# Recognition of a DUF6457 domain-containing protein by an antibody Fv

A histidine near the end of a helix sits at the centre of this site on a DUF6457 domain-containing protein from Actinomycetes, and both chains of an antibody Fv converge on it. All structures and binding outcomes described here are computed predictions rather than measurements.

Target sequence: MRGDETEKMAAMNRWLDAVCAELEVDRSVMDANSAALLRLISDVAHGPSRPGAPLTAFLVGLAGASAPGPAAPAVGERIEKVSRLVESWPGAGAPA

Starting Fv: VH: EVKLVESGEGLVKPGGSLKLSCAASGFTLEDSYSSWVRQTPEKRLDWVAYIGRSRNLIYYADTVKGRFTISRDNARNTLYLQMSSLKSEDTAMYYCTREEGYYIDDTGNVWGTGTTVTVSS VL: DIVMTQSQKFMSTSVGDRVSVTCKASQNLLDDVAWYQQKSGQSPKVVIYSASSRYSGVPDRFTGSGSGTDFTLTISNVQSEDLAEYFCHQDFSQPYTFGGGTKLEIK

Predicted starting complex, target first:
């Protein structure tokens, strides 16, 4: 598809490996959720708030870590919940 | 080649209706963030309407709310602007645009060539 | 809605000069401002994004600066092909809005 897209994804994954090692976080939560999370924060940046996009990712992680049970599905469920919030945000989806 | 081509130009009387189309090629509108932007005869750029990747994520400028409807046909890869209750101040060149992608996304900002809407008696 | 104000509608300059186009926002936008160039008979095109980053293919004589509410596009060593109208634009939050434009005339 896009050649430099593959290189960017590889660079991202090397960085995330290092971050997970530094913070002692299991890489599996990112393996399961990174694509959906990137799509969510792109939607936030293009609609409700561009500066809010990375902060939304932080809040999803915080809420997922506080939930009972395995982190990967907990984070995934919260991504979906916030995606629905984006679609219901004042002005979104509302015909004039 | 990434391309946006508007069509549907017209001369319309006040109170009339017109539907603009924007055909996209080289990329998928369903994976993109799209807008209609108009340029008045005075050269002012007015954002008009926005549709996100979800067809439910829609915003309108206050000046067109209730009169204009943005929509997207994913199968035809085409963006639409249905205009009704047209006013003389709606006279403009109408552009469809693709917004720049998410930071690591290689998609850039794209504008069409524009289509003219004239509203006069 | 976020209001973007370009107080000068026209500016005149000479080839080789340095010119600055200003834009003021009605609220803090951080760095979420772009600058568009529109030459006669053409669609607008982005030259600066995120307040100071040049778009691919834009000459380094174009420089964006500022943050918060006050933003500036500076063109050094102005060339005849820089004759255009320049608009600031905010992508901080929908609805995105444009400044009123500044037309650069070259003597």
């Amino acid at each position: 598809m896009r050649g430099d897209e593959t290189e960017k994804m590889a660079a991202m994954n090397r960085w995330l490996d290092a971050v997970c090692a530094e913070l002692e976080v299991d890489r599996s939560v990112m393996d399961a959720n990174s694509a959906a999370l990137l799509r969510l924060i792109s939607d936030v940046a293009h609609g409700p708030s561009r500066p809010g996009a990375p902060l939304t990712a932080f809040l999803v992680g915080l809420a997922g870590a506080s939930a009972p049970g395995p982190a990967a599905p907990a984070v995934g469920e919260r991504i979906e919940k916030v995606s629905r919030l984006v679609e219901s945000w004042p002005g979104a989806g509302a015909p004039a | 080649e990434v391309k946006l081509v508007e069509s549907g130009e017209g001369l319309v009387k006040p109170g009339g209706s017109l539907k603009l189309s924007c055909a996209a090629s080289g990329f998928t509108l369903e994976d993109s963030y799209s807008s209609w932007v108009r340029q008045t005869p005075e050269k002012r750029l007015d954002w008009v309407a926005y549709i996100g990747r979800s067809r439910n994520l829609i915003y309108y400028a206050d000046t067109v709310k209730g009169r204009f409807t943005i929509s997207r046909d994913n199968a035809r890869n085409t963006l639409y602007l249905q205009m009704s209750s047209l006013k003389s101040e709606d006279t403009a060149m109408y552009y469809c645009t693709r917004e720049e992608g998410y930071y690591i996304d290689d998609t850039g900002n794209v504008w069409g060539t524009g289509t003219t809407v004239t509203v006069s008696s | 809605d976020i209001v973007m104000t370009q107080s000068q509608k026209f500016m005149s300059t000479s080839v080789g000069d340095r010119v600055s186009v200003t834009c003021k926002a009605s609220q803090n936008l951080l760095d979420d401002v772009a600058w568009y160039q529109q030459k006669s008979g053409q669609s607008p095109k982005v030259v600066i994004y995120s307040a100071s980053s040049r778009y691919s293919g834009v000459p380094d004589r174009f420089t964006g600066s500022g943050s918060g509410t006050d933003f500036t596009l500076t063109i050094s060593n102005v060339q005849s092909e820089d004759l255009a109208e320049y608009f600031c634009h905010q992508d901080f939050s929908q609805p995105y809005t444009f400044g009123g434009g500044t037309k650069l005339e070259i003597k």

Numbering runs sequentially along each chain instead of following an antibody convention. The histidine, target H46, lies against heavy-chain Y33 and Y50, while its backbone hydrogen-bonds to heavy-chain Y50 and light-chain Q94 and Y96. Salt bridges surround it: target D43 pairs with heavy-chain R53, target R50 with light-chain D91, and target K8 with heavy-chain D106.

Each mutant is compared with the parent, meaning the best design at that point.

## Heavy-chain I104M

Against the target, I104M in CDR-H3 makes for an essentially unchanged binder in the prediction. Isoleucine rests against target M9 and L38, and the longer methionine keeps these partners while also reaching target K8 and M12. Either hydrophobic side chain appears adequate for this largely nonpolar patch. The parent keeps isoleucine.

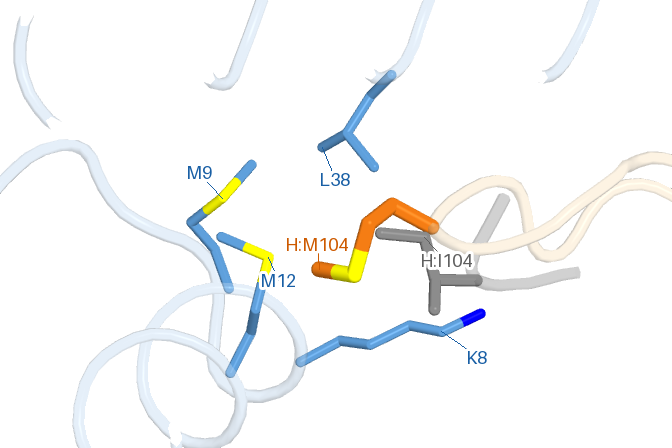
Heavy-chain I104M, with the old side chain in gray, the new one in orange, and target K8, M9, M12 and L38 in blue. Here and below, any dashes link polar atoms that lie close in one sampled model; the text goes by what most predictions agree on, which may be fewer bonds.

## Heavy-chain R53F

The R53F mutant, altered in CDR-H2, is predicted to engage the target less strongly than the parent does. Arginine forms a salt bridge with target D43 and, despite their like charges, lies against target R39 and hydrogen-bonds to its backbone. The mutant cannot be placed reliably, so its contacts are unknown. A nonpolar ring is plausibly a poor match for this charged surface, and arginine stays.

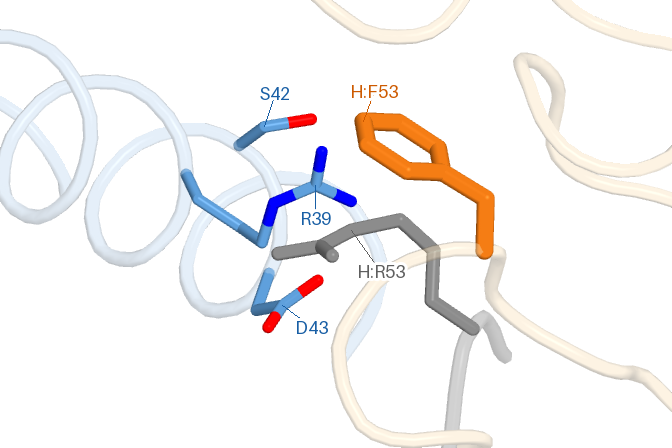
Heavy-chain R53F beside target R39, S42 and D43.

## Heavy-chain N56T

After N56T in CDR-H2, the Fv is expected to bind as before. Asparagine only grazes target E87, A92 and G93, and threonine grazes E87 alone. Light-chain Y96 loses its hydrogen bond to the target A45 backbone without evident cost. This exchange of small polar residues at the rim is not carried forward.

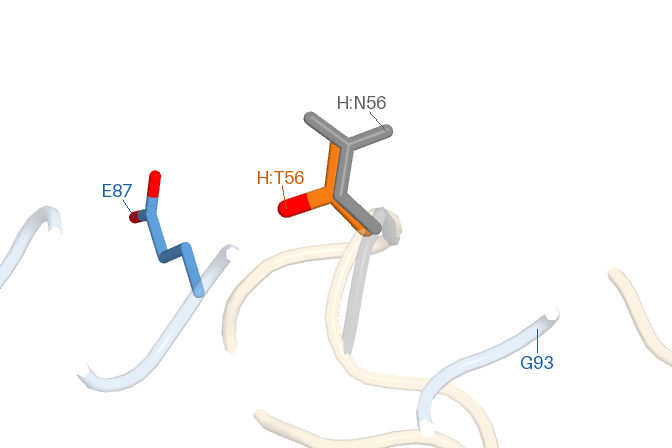
Heavy-chain N56T with target E87 and G93.

## Heavy-chain D105E

Set against the parent, the CDR-H3 mutant D105E is indistinguishable in predicted binding. Aspartate brushes target R2 and E5, whereas glutamate, longer by a methylene, hydrogen-bonds to target S42. Such a bond may do little more than replace bonds to water. Aspartate is retained.

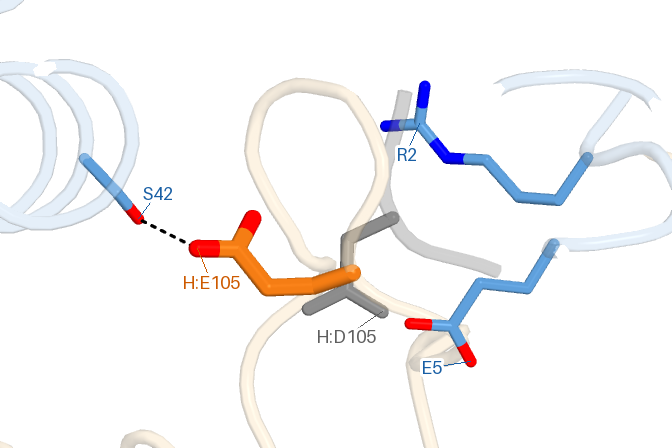
Heavy-chain D105E with target R2, E5 and S42.

## Heavy-chain R53K

R53K makes for a binder of about the same predicted strength. Lysine gives up arginine's contacts with target R39 and D43 and merely skims target S42, so the salt bridge seems dispensable. Taken with the phenylalanine result, this suggests that a flexible, positive side chain matters more here than an exact pairing. The parent keeps arginine.

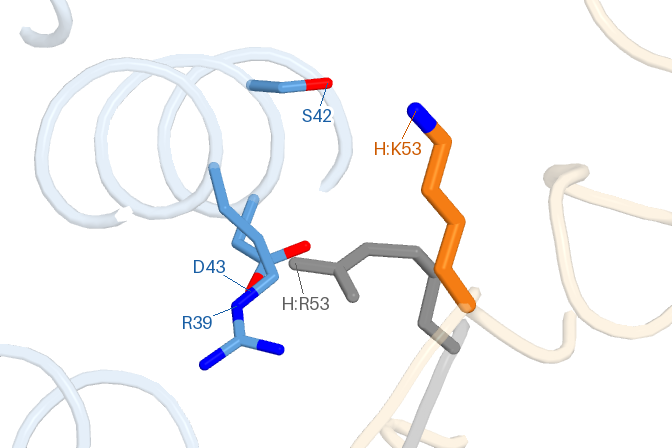
Heavy-chain R53K beside target R39, S42 and D43.

## Heavy-chain Y102R

The CDR-H3 mutant Y102R is modelled as engaging the target about as strongly as the parent does. Tyrosine covers target I41 and S42. Arginine instead lies against target H46 and the like-charged R50, with its backbone hydrogen-bonded to target S42.

Heavy-chain E99 gains a bond to target H46, but light-chain Q94 and Y96 lose bonds to target G47, A45 and R50 between them. Gains and losses may cancel, and tyrosine stays.

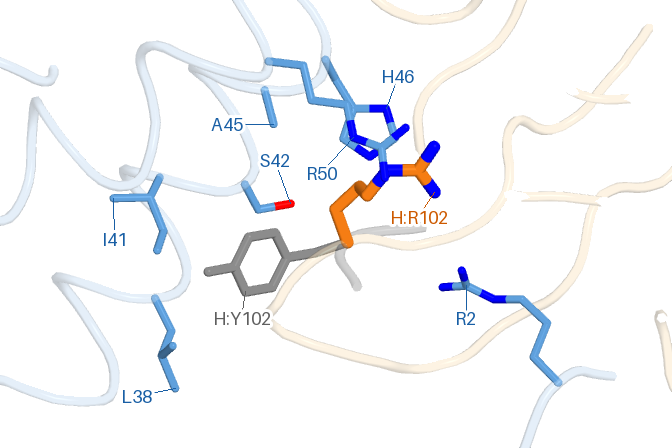
Heavy-chain Y102R among target residues including I41, S42, H46 and R50.

## Light-chain Y96R

After Y96R in CDR-L3, the Fv is predicted to bind more tightly. Tyrosine hydrogen-bonds to target R50 and to the backbone of target A45 and H46. Arginine keeps only the H46 bond and brings its charge close to target R50, while heavy-chain E99 and Y102 settle against the histidine.

Backbone carbonyls at the end of a helix generally welcome a positive donor. That attraction, with the added packing, may outweigh the repulsion. This mutant becomes the parent.

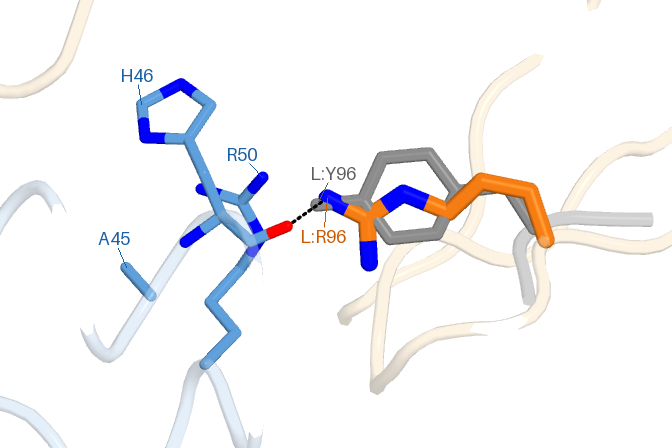
Light-chain Y96R beside target A45, H46 and R50.

## Light-chain R96N

Set against the new parent, R96N is inferior in computed binding. Asparagine loses the bond to the target H46 backbone and finds no lasting replacement, and heavy-chain Y102 no longer packs against target H46 and A53. The short, neutral amide probably cannot span the gap that arginine crosses. Arginine is retained.

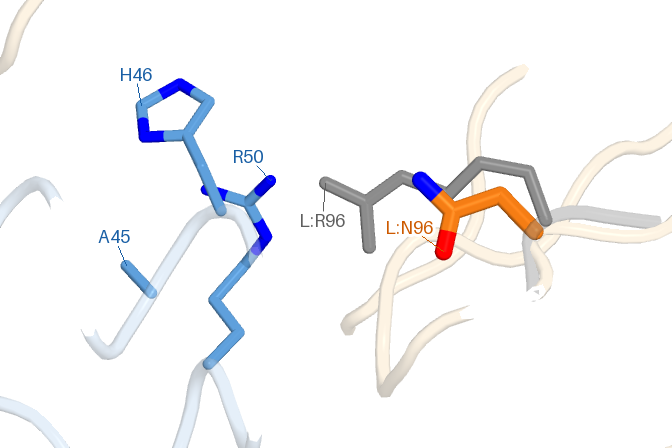
Light-chain R96N beside target A45, H46 and R50.

## Heavy-chain L57N

Against the target, L57N in CDR-H2 makes for a better predicted binder. Leucine leans on target V86, whereas the similarly sized asparagine hydrogen-bonds to that residue's backbone. An amide may suit this spot because it can satisfy a main-chain polar group that leucine cannot.

The gain comes although target H46 loses its backbone bond to heavy-chain Y50 and its packing with heavy-chain Y102. L57N joins light-chain Y96R in the parent.

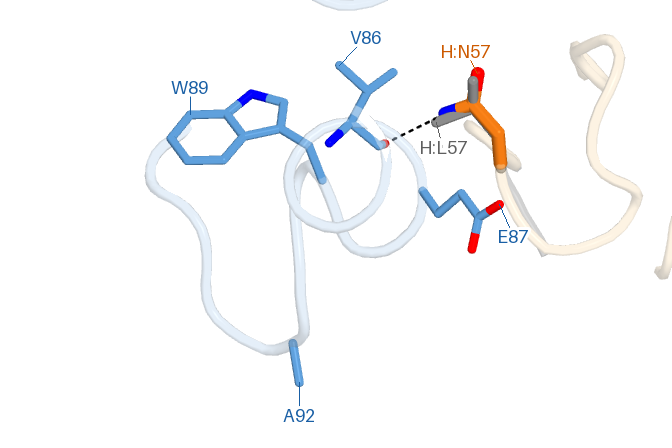
Heavy-chain L57N with target V86, E87, W89 and A92.

## Heavy-chain N56R

The N56R mutant is expected to engage the target about as strongly as the parent does. Arginine turns a glancing contact with target E87 into a salt bridge. At the rim, an ion pair may barely repay the cost of shedding water and immobilizing a long side chain. Asparagine stays.

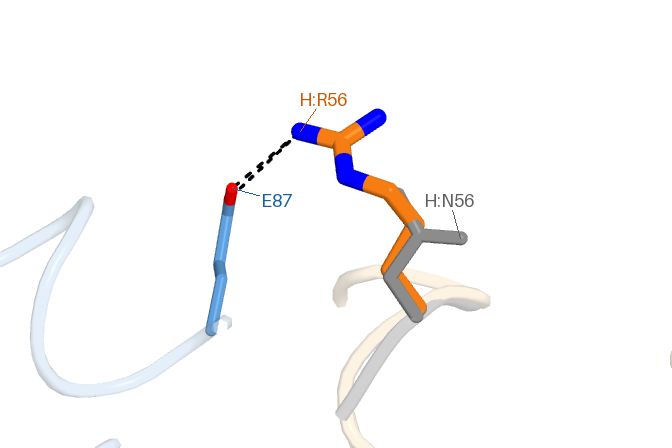
Heavy-chain N56R with target E87.

## Light-chain S93T

After S93T in CDR-L3, the modelled Fv likely binds as before. Serine skims target G47, P48 and S49. Threonine hydrogen-bonds to the P48 backbone in this loop, and heavy-chain Y102 gains packing against target R50. The added contacts bring no clear benefit, and the mutation is set aside.

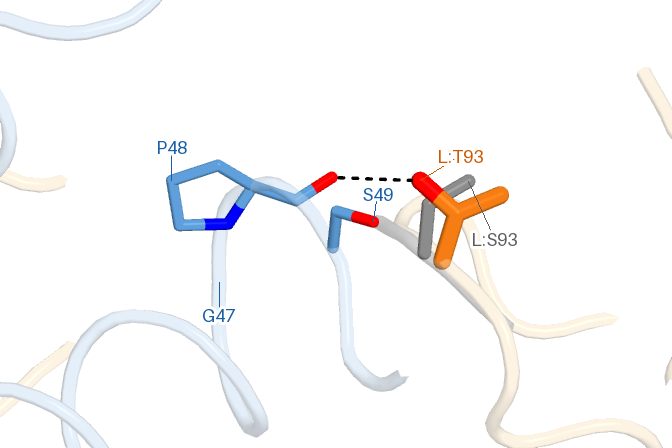
Light-chain S93T alongside target G47, P48 and S49.

## Heavy-chain I58R

Compared with the parent, the CDR-H2 mutant I58R is indistinguishable in predicted binding. Isoleucine lightly touches target W89 and P90, and arginine is similarly marginal at target G91. Among the changes nearby, heavy-chain E99 trades packing for a hydrogen bond at target H46, perhaps offsetting the loss of the bond between heavy-chain N57 and target V86. Isoleucine is kept.

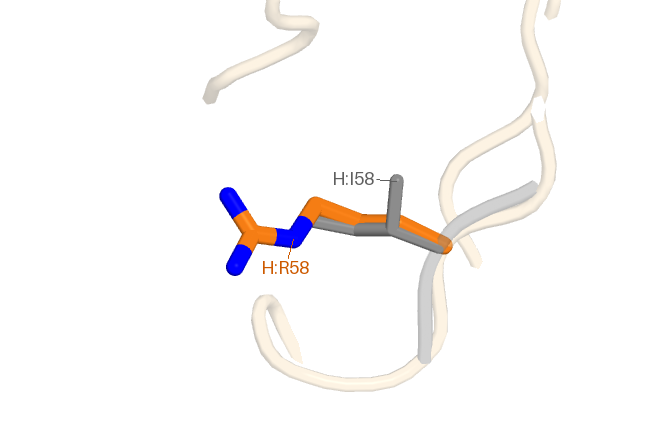
Heavy-chain I58R, with no target residue near enough to be drawn.

## Heavy-chain Y33W

Against the target, Y33W in CDR-H1 makes for a far worse binder in the prediction. Tyrosine fits against target S42, D43 and H46, hydrogen-bonding to S42 and to both the side chain and backbone of D43. Tryptophan still packs against D43 and H46 and bonds to D43, but loses S42 and the backbone bond.

The whole Fv shifts, and the backbone bond between light-chain Q94 and target G47 is among the contacts lost. The bulkier indole, lacking a hydroxyl, apparently cannot reproduce tyrosine's fit on this helix. Tyrosine stays.

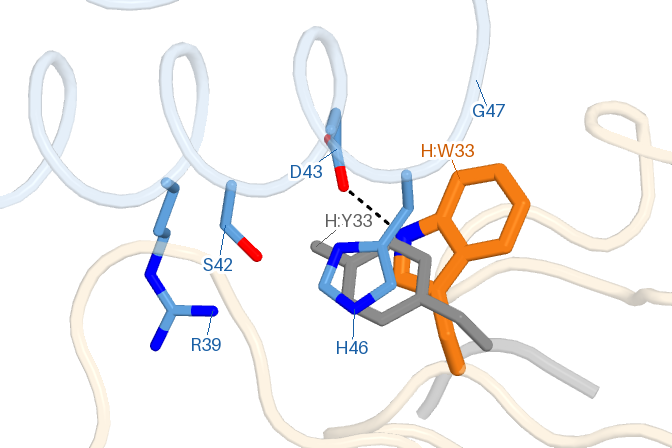
Heavy-chain Y33W with target R39, S42, D43, H46 and G47.

## Heavy-chain Y103A

The CDR-H3 mutant Y103A is predicted to engage the target more strongly than the parent does. Tyrosine hardly meets target K8. With alanine, the backbone at this position hydrogen-bonds to that lysine, and heavy-chain D106 adds packing to its salt bridge with the same residue. Removing an underused ring plausibly lets the loop sit closer to the target helix. The mutation is carried into the parent.

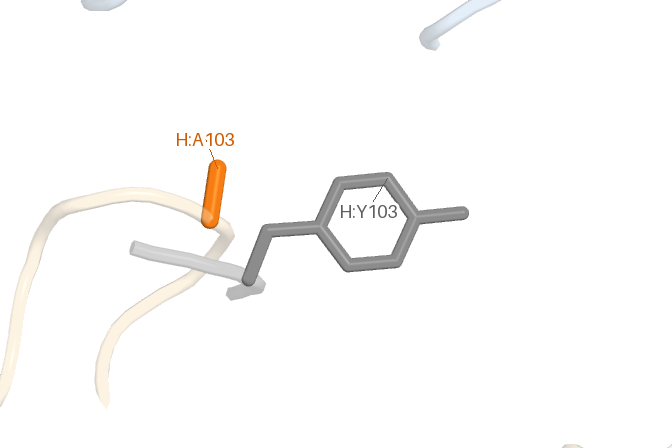
Heavy-chain Y103A, shown without target residues.

## Heavy-chain R98Y

After R98Y at the base of CDR-H3, the Fv is expected to bind far more loosely. Neither residue makes sustained contact with the target, so the effect appears indirect. The loop's backbone bonds are rearranged: heavy-chain E100 and A103 release target H46 and K8, while heavy-chain G101 and Y102 take up target H46 and R50. Heavy-chain N57 also loses its bond to target V86.

Arginine at this position often braces CDR-H3 in antibodies and may do so here. It is retained.

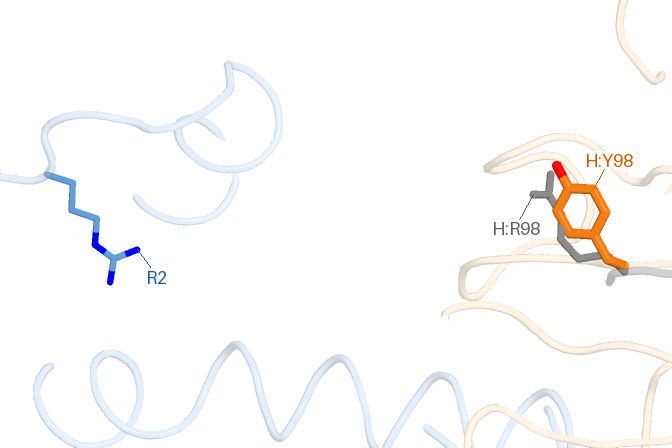
Heavy-chain R98Y with target R2.

## Heavy-chain I58R in the Y103A background

Set against the parent that now carries heavy-chain Y103A, I58R is again indistinguishable in computed binding. Here isoleucine rests on target A94, while arginine has no stable partner. Heavy-chain Y50 gains packing against target G47, but light-chain Q94 loses its backbone bond there and light-chain L30 leaves target P51. The side chain at this position seems to matter little, and isoleucine stays.

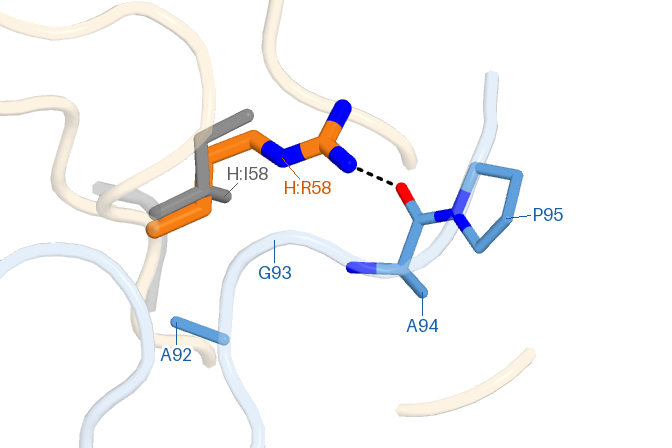
Heavy-chain I58R with target A92, G93, A94 and P95.

## Heavy-chain G26E

G26E in CDR-H1 makes for an essentially unchanged binder in the model. Neither glycine nor glutamate holds a contact with the target, so the added charge probably faces solvent. The parent keeps glycine.

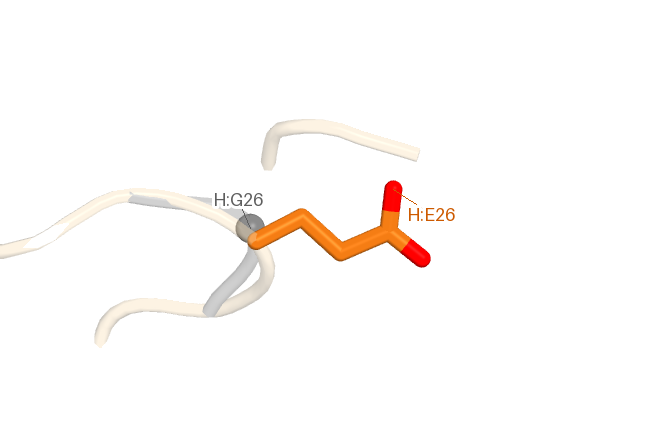
Heavy-chain G26E, with no target residue close enough to be drawn.

## What the target asks of a binder

The best design combines light-chain Y96R with heavy-chain L57N and Y103A. It is predicted to bind far better than the starting Fv, although confidence in its modelled interface is only moderate.

Final Fv: VH: EVKLVESGEGLVKPGGSLKLSCAASGFTLEDSYSSWVRQTPEKRLDWVAYIGRSRNNIYYADTVKGRFTISRDNARNTLYLQMSSLKSEDTAMYYCTREEGYAIDDTGNVWGTGTTVTVSS VL: DIVMTQSQKFMSTSVGDRVSVTCKASQNLLDDVAWYQQKSGQSPKVVIYSASSRYSGVPDRFTGSGSGTDFTLTISNVQSEDLAEYFCHQDFSQPRTFGGGTKLEIK

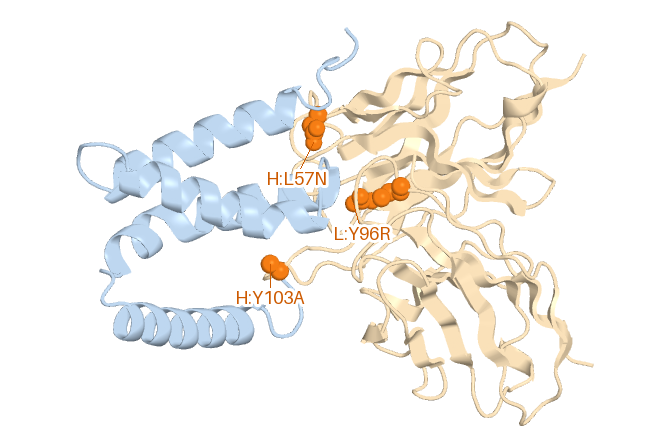
The final complex, with the target in pale blue, the Fv in pale orange, and the side chains of light-chain R96 and heavy-chain N57 and A103 as orange spheres.

The predictions favor a binder that encloses target H46 and follows the stretch from target S42 to P51. Heavy-chain position 33 is best left as tyrosine, whose ring and hydroxyl both suit the helix. Light-chain position 96 prefers arginine, a long, positive donor that reaches the target H46 backbone. Light-chain D91, F92 and Q94 supply an acid for target R50, a ring for target P51 and backbone hydrogen bonds, though no mutation tests their importance.

On the flanks, the favored changes involve main-chain hydrogen bonds. An amide at heavy-chain position 57 meets the backbone of target V86, and a small residue at heavy-chain position 103 offers its own backbone to target K8. Heavy-chain position 53 accepts arginine or lysine, and position 104 accepts isoleucine or methionine.

The predictions argue most strongly against tryptophan at heavy-chain position 33 and against replacing heavy-chain R98 with tyrosine, even though that arginine lies outside the contact surface. They also disfavor phenylalanine at heavy-chain position 53 and a short amide at light-chain position 96. An extra hydrogen bond or salt bridge at the rim, as at heavy-chain positions 56 and 105 or light-chain position 93, is not in itself enough to improve predicted binding.